Side-chain swaps in a minibinder against DivK

The target is the polar-differentiation response regulator DivK from Herbaspirillum.

Target sequence: MDSLPARSGGAGKEDENVASKGKDKTVLVVEDHEDSRELLCEILEHSGLSVIAAANGIEAIERMQSQVPSVVLTDMSMPRMDGIELARYIKSHDRYGHIPVALISANLPAASAHFPEISAFLLKPCSVDHLLSTVAQLLR

Starting binder: SQEEKIEEVLEYLAEGKDEEFLKKYKDDPLYMKIFRALKAGMNIINIEPMMEFKKEIVEAVLKIINQ

Backbone model:
């Protein structure tokens, strides 16, 4: 009995679908400096995350078309499209608007500033532990 | 070993001894590749003297220098 409801809802089964979607968690790293980008990606991969990378906001958008990430981690200052502009593009997009964006910046905005497009701010340089815990929190 | 060299550079940087490092190793391509990778990473990641994530950093730099 029971099983049906179609829980479809439900308790009975589809629960697996939602949970399994989370197991392919990919972080998109957007950083224009090649050595910094490579080191950051390797640290994240060593921690067990799947990582894709882009050198700027335009390339980030191209990467997202091929593989939709679960979190975007972007530097603030980048040529052509900065991290806030990228976050606004992502948040306004029908397909990507749910993706949390963490912004890495040398300067945090004023305490009263509102950036609803940004899910987390990281002041660089940040500890590896703080970086990893922030990403993990956003991937929940 | 490459791991030992990476740990050595990391110790210089963690102690703020960049100039001593350069005086000794500026003409060694491998040490300089390690130094540049770590310095670039320090613009984003804080490398602390006690290095709670030292193993992870060493493994990452190993992959970078062997690519």
């Amino acid at each position: 009995m029971d099983s049906l409801p179609a829980r479809s809802g439900g308790a009975g089964k589809e629960d697996e679908n939602v949970a399994s979607k989370g197991k392919d968690k990919t972080v998109l790293v957007v950083e224009d400096h090649e050595d910094s980008r490579e080191l950051l990606c390797e640290i994240l991969e060593h921690s067990g995350l799947s990582v894709i990378a882009a050198a700027n906001g335009i390339e980030a958008i191209e990467r997202m078309q091929s593989q939709v990430p679960s979190v975007v981690l972007t530097d603030m200052s980048m040529p052509r499209m900065d991290g806030i502009e990228l976050a606004r593009y992502i948040k306004s997009h029908d397909r990507y608007g749910h993706i949390p964006v963490a912004l890495i910046s040398a300067n945090l905005p004023a305490a009263s500033a509102h950036f609803p497009e940004i899910s987390a701010f990281l002041l660089k340089p940040c500890s590896v532990d703080h970086l990893l815990s922030t990403v993990a929190q956003l991937l929940r | 070993s490459q791991e030992e060299k990476i740990e050595e550079v990391l110790e210089y940087l963690a102690e703020g001894k960049d100039e001593e490092f350069l005086k000794k190793y500026k003409d060694d391509p491998l040490y300089m590749k390690i130094f540049r990778a770590l310095k670039a990473g320090m613009n984003i990641i804080n490398i602390e003297p006690m290095m709670e994530f030292k193993k992870e950093i060493v493994e990452a730099v190993l992959k970078i220098i062997n690519q």

None of these binders has been made or tested, so all structures and binding effects are computed predictions.

Round 1 introduces N46S into the starting binder, our first baseline, and predicted affinity holds steady. Binder N46 rests against target P125 and C126, with a backbone-to-backbone hydrogen bond to C126. Serine keeps that bond and trades the packing for a hydrogen bond to the P125 backbone. The exchange seems an even one, and N46 stays.

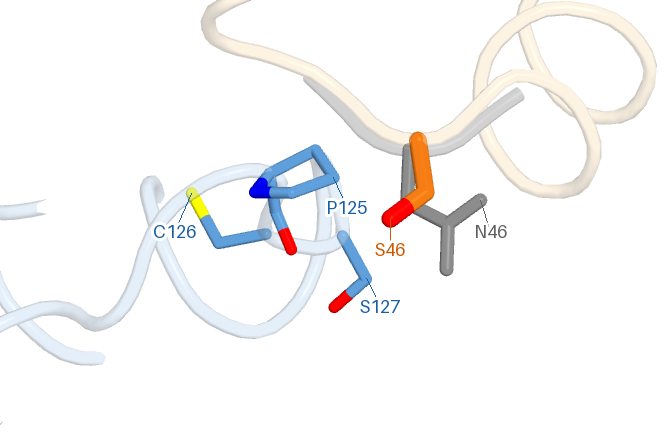
N46S beside target P125, C126 and S127, with the old side chain gray, the new one orange and target residues blue. The close-ups each come from a single predicted structure, whose polar contacts are dashed; some don't hold up in repeat predictions, and the text doesn't count them.

In round 2, predicted binding by G41K+A60H trails the baseline by a wide margin. Binder G41, in helix 3, grazes target S36 and L39, while binder A60, in helix 5, sits against target E42. The variant cannot be placed reliably, so its contacts are unknown. Large side chains may crowd these spots, but neither swap can be blamed alone. Both are dropped.

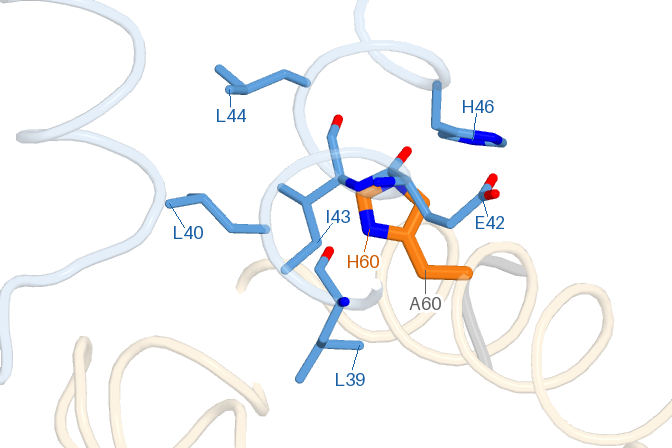
A60H overlaid on the earlier pose, near target L39, E42, I43 and H46.

Round 3 places P49N in the baseline and favorably shifts modelled binding. The proline, in binder helix 4, has no lasting contact with the target. Asparagine meets target S127 and hydrogen-bonds to the backbone of V128. This new polar anchor probably outweighs the loss of packing between binder N46 and target C126. P49N is carried forward.

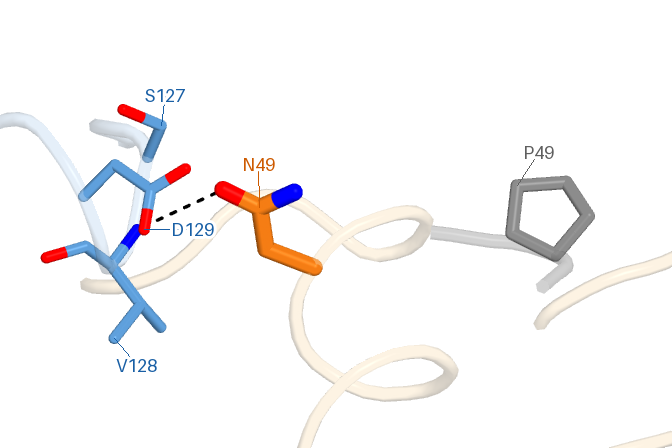
P49N near target S127, V128 and D129, with the old binder overlaid on the new pose.

In round 4, the model suggests that I44W+A60G leaves affinity about where it was. Binder I44, in helix 3, touches target S36 and L40. Tryptophan keeps its backbone bond to target C126, contacts L40, D75 and I104, and hydrogen-bonds to E31. Glycine at binder position 60 gives up most of alanine's contact with target L39 and E42, while binder K63 gains a salt bridge to target E45. Gains and losses may cancel, and neither swap is kept.

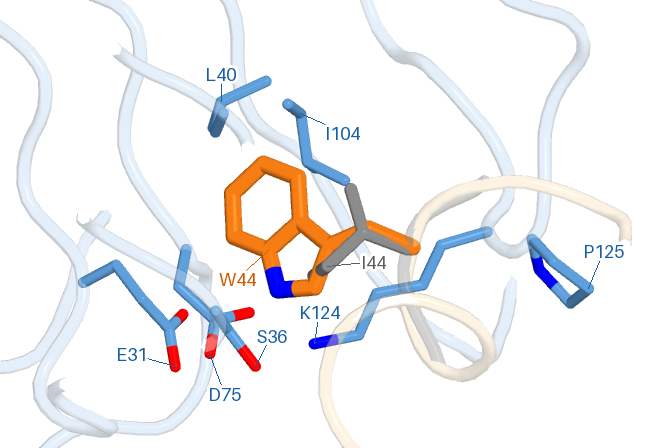
I44W among target E31, S36, L40, D75 and I104.

Round 5 makes the G41W swap, which decreases the binder's predicted affinity. Glycine only brushes target L39, and the variant yields no trustworthy pose to compare. A plausible reading is that an indole ring cannot fit where there was no side chain. G41 stays.

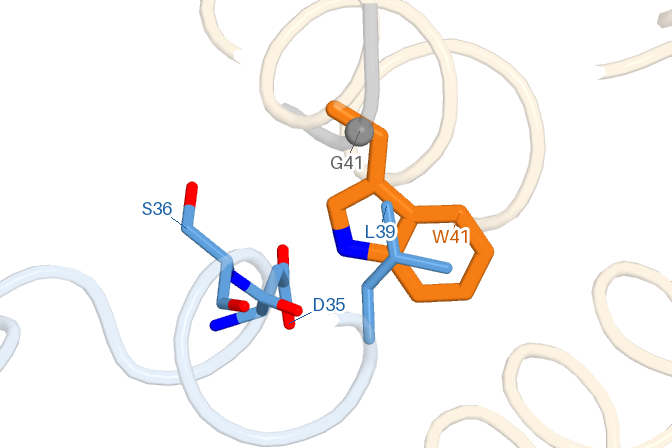
G41W near target D35, S36 and L39.

The prediction for round 6, A60M+K63R, is affinity-reducing. Methionine extends alanine's contacts with target L39 and E42 to I43 and H46. Arginine, a turn along binder helix 5, keeps lysine's salt bridge to target E42 but loses its packing against E38 and E42. Either that loss or the bulk of methionine could be responsible, and the baseline stands.

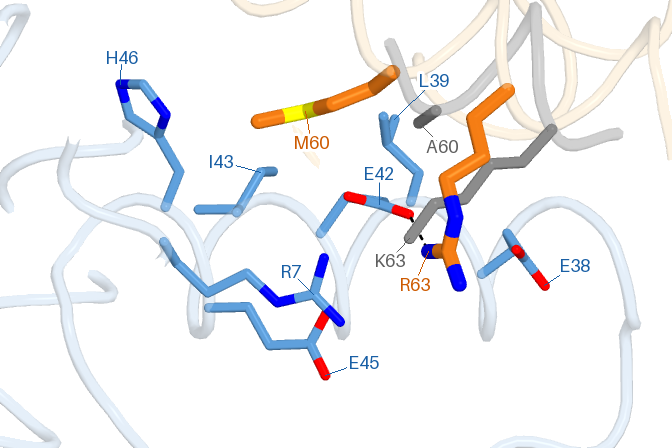
A60M+K63R facing target E38, L39, E42, I43 and H46.

With N49F introduced in round 7, computed affinity falls. Phenylalanine still touches target S127, but its ring cannot form asparagine's hydrogen bond to the V128 backbone. This supports the idea that the polar bond is what makes binder N49 useful, and asparagine stays.

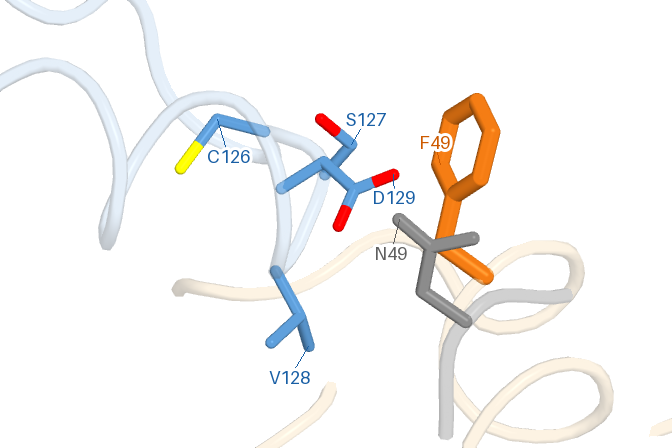
N49F beside target S127, V128 and D129.

In round 8, modelled binding by M42R+I44E falls short of the baseline. Binder position 42, in helix 3, skims target P125 with either side chain. Glutamate at binder position 44 retains isoleucine's contacts and adds a hydrogen bond to target S36 and a salt bridge to K124, but lies close to the negatively charged target E31. Repulsion and the cost of burying a charge may outweigh the new bonds, though the arginine could also contribute. The pair is discarded.

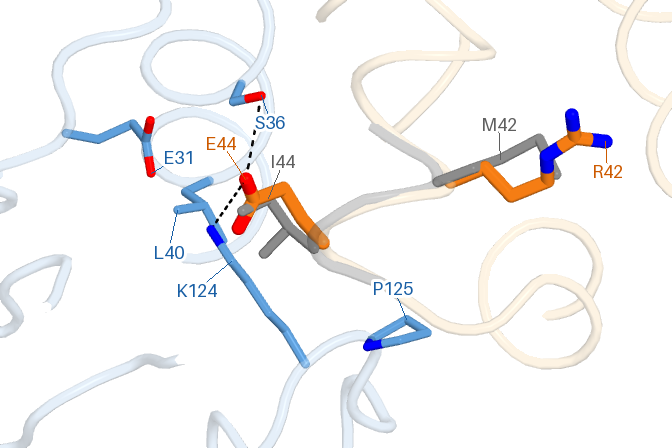
M42R+I44E with target E31, S36, L40, K124 and P125.

Round 9 puts F53Y into the baseline and leaves predicted binding essentially unchanged. Binder F53, in a loop, leans on target V128. Tyrosine does too, and also contacts and hydrogen-bonds to target D129. Such a bond may do little more than replace bonds to water. The swap is not kept.

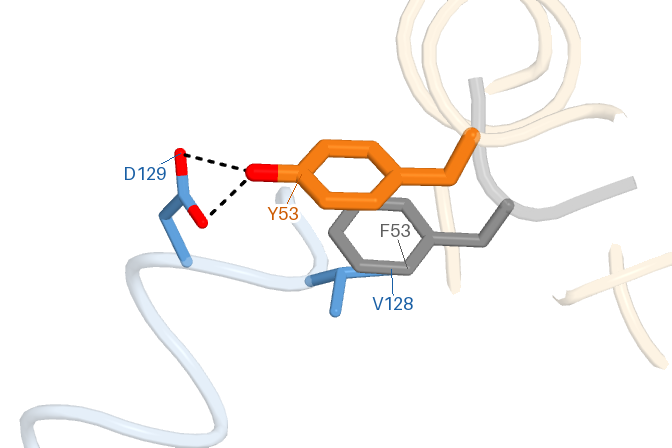
F53Y beside target V128 and D129.

In round 10, the model suggests that A37I+N46P leaves affinity far higher than before. Binder A37, in helix 3, scarcely reaches target D35 and L39, whereas the larger isoleucine settles against D35. Proline in the binder loop lies against target P125 and C126 but loses asparagine's hydrogen bonds to the C126 backbone. Elsewhere, binder E59 gains a hydrogen bond to target H46 and binder I64 meets target E42, while binder I44 and A60 lose their contacts with target L40 and E42, respectively. Better filling and a stiffer loop are both plausible causes, and the credit cannot be divided. Both swaps join P49N in the baseline.

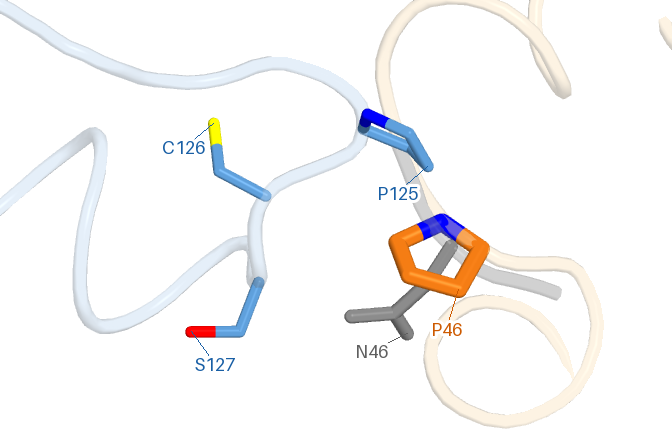
N46P beside target P125, C126 and S127.

The G41M swap of round 11 sharply decreases predicted affinity. Where glycine lightly touches target S36 and L39, methionine presses against D35 and L39. Binder I44 and I45 gain hydrophobic contacts, but binder A40 loses its backbone hydrogen bond to target S36, and binder F53 and I64 part from target D129 and L39, respectively. The added side chain appears to wedge the interface out of position, consistent with the other large residues tried here. G41 is retained.

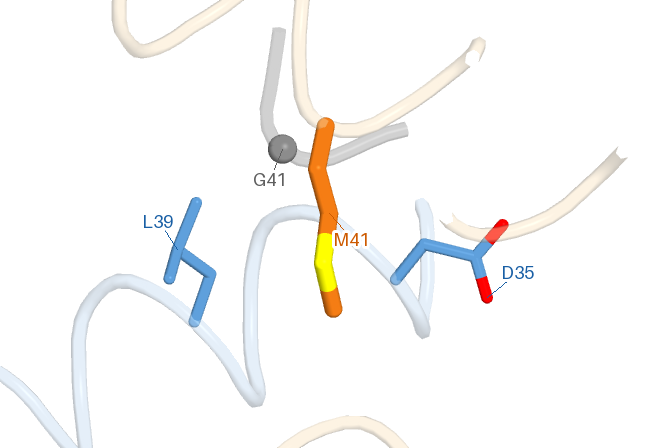
G41M beside target D35 and L39.

Round 12, M42R+I44Y, is predicted to be affinity-reducing. Binder position 42 again hardly meets target P125. Tyrosine keeps isoleucine's backbone bond to target C126, hydrogen-bonds to E31 and adds contacts with S36, L40, I104 and K124. Binder I37 reaches target L39, but the backbone bond from binder A40 to target S36 disappears again. That loss may matter more than the added contacts, although the swaps are not separated. Neither is kept.

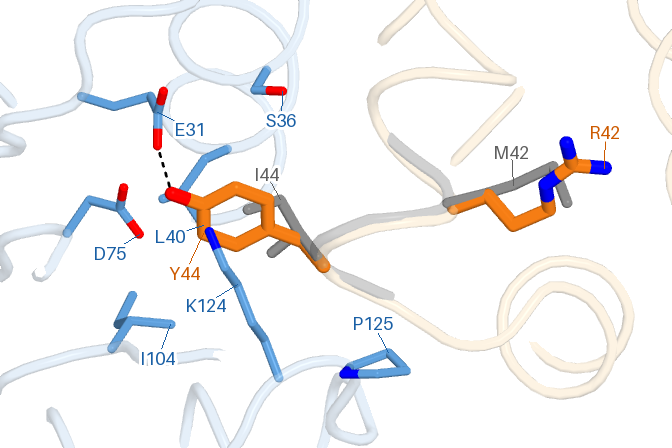
M42R+I44Y among target E31, S36, L40, I104, K124 and P125.

With M42D introduced in round 13, modelled affinity stays about level. Aspartate, like methionine, only grazes target P125, and binder E59 picks up some packing against target H46. Binder position 42 seems too peripheral for this change in charge to register. M42 stays.

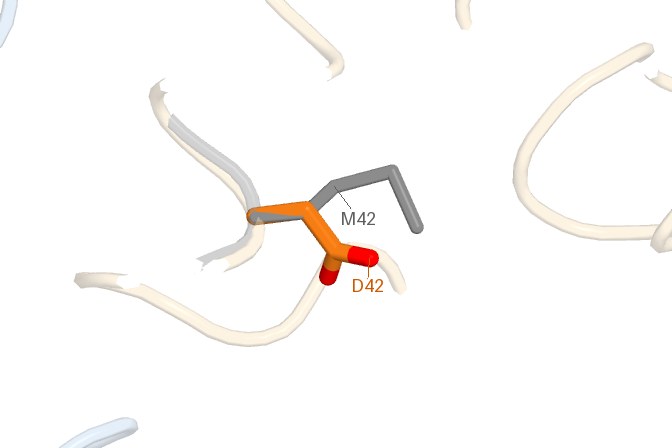
M42D, with no target residue close enough to be drawn.

In round 14, predicted binding by F53N surpasses the baseline. Phenylalanine contacts target V128 and D129 at this stage. Asparagine keeps only V128, and binder A60 regains its contact with target E42. A smaller loop residue may let helix 5 seat better than either aromatic ring does, but the contacts do not settle the reason. F53N is carried forward.

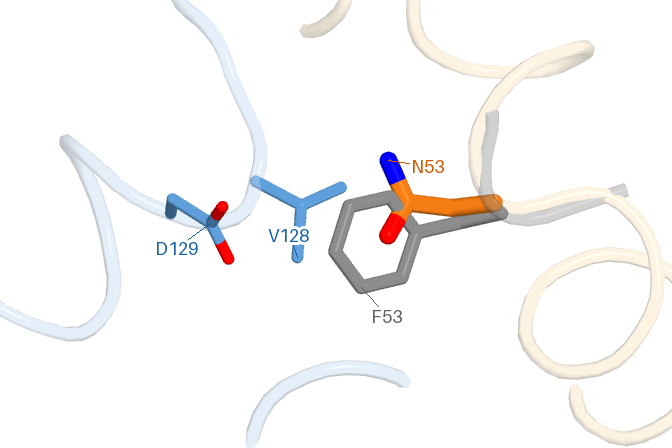
F53N beside target V128 and D129.

Round 15 places A40S in the baseline and leaves computed binding much as it was. Binder A40, in helix 3, touches target D35 and S36 and bonds to S36 through its backbone. Serine preserves that bond and the D35 contact, and replaces the S36 packing with further hydrogen bonds. These perhaps just repay the cost of stripping water from the hydroxyl. A40 stays.

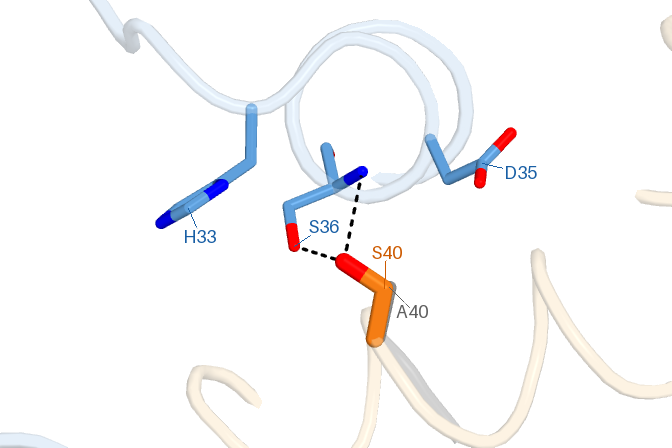
A40S near target H33, D35 and S36.

In round 16, the model suggests that E56W+A60Y leaves affinity far lower than before. In binder helix 5, E56 rests on target H46 and A60 on target E42. Tryptophan spreads over target L39, E42, I43 and H46, while tyrosine covers E38, L39 and E42 and bonds to the L39 backbone. Binder I44 and N49 also gain contacts, but binder N53, I57 and E59 lose their links to target V128, I43 and H46, respectively. Together the rings probably displace the helix, and both are dropped.

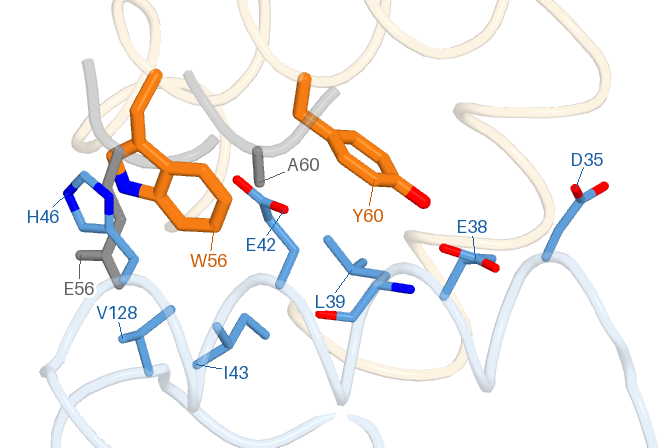
E56W+A60Y facing target E38, L39, E42, I43 and H46.

Round 17 makes the N49H+Q67F swaps, which greatly decrease predicted affinity. Histidine stays against target S127 but lacks asparagine's hydrogen bond to the V128 backbone. At the binder's C terminus, glutamine brushes target E38, and phenylalanine finds no stable partner. The missing bond echoes N49F and is a likely cause, though Q67F may share the blame. Neither swap is kept.

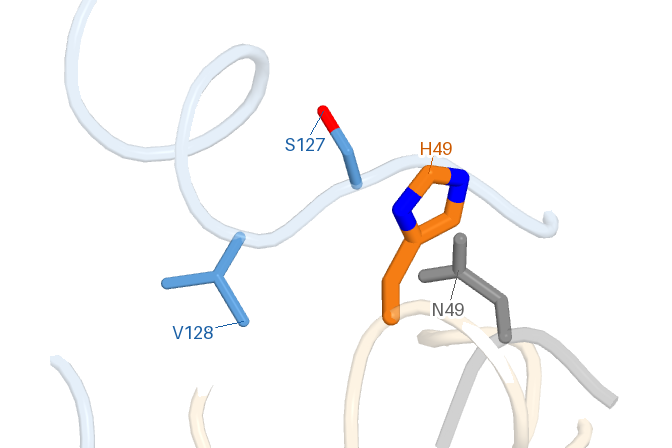
N49H beside target S127 and V128.

The best design overall is the baseline from round 14. It carries A37I+N46P+P49N+F53N and is predicted to bind far better than the start, with a confidently modelled interface.

Final binder: SQEEKIEEVLEYLAEGKDEEFLKKYKDDPLYMKIFRILKAGMNIIPIENMMENKKEIVEAVLKIINQ

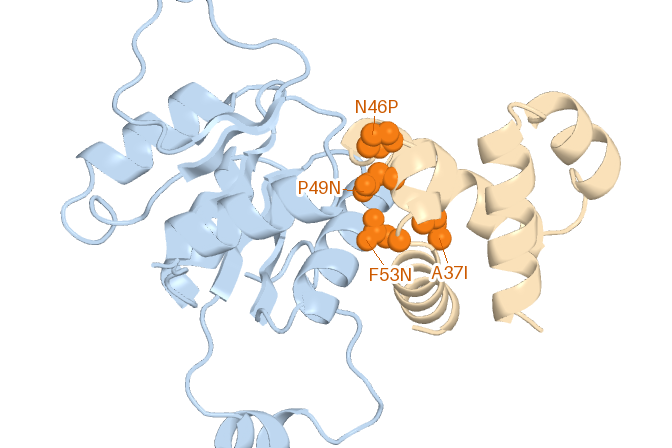
The final complex, with the target pale blue, the binder pale orange and side chains that differ from the start as orange spheres.

Along target P125 to V128, the predictions favor a close fit and hydrogen bonds to the backbone. Binder I44 pairs its backbone with target C126, binder P46 lies against target P125 and C126, and binder I45 and N53 meet target V128. At binder position 49 they favor asparagine, which bonds to the target backbone, over proline or phenylalanine. At position 53 they prefer asparagine to an aromatic ring.

Along the target helix from D35 to H46, they favor moderate hydrophobic side chains at binder I37, I57 and I64, with I37 supported only together with P46. Small residues suit binder positions 40, 41 and 60, above all glycine at 41. The long, charged binder residues E56, E59 and K63 cover target H46 and E42.

The predictions argue against bulk at binder position 41 and, on the evidence of paired swaps, against large residues at 60 or an acid at 44 near target E31. Extra contacts alone are a poor guide here: several variants gain them while losing an existing hydrogen bond, and are predicted to bind more weakly.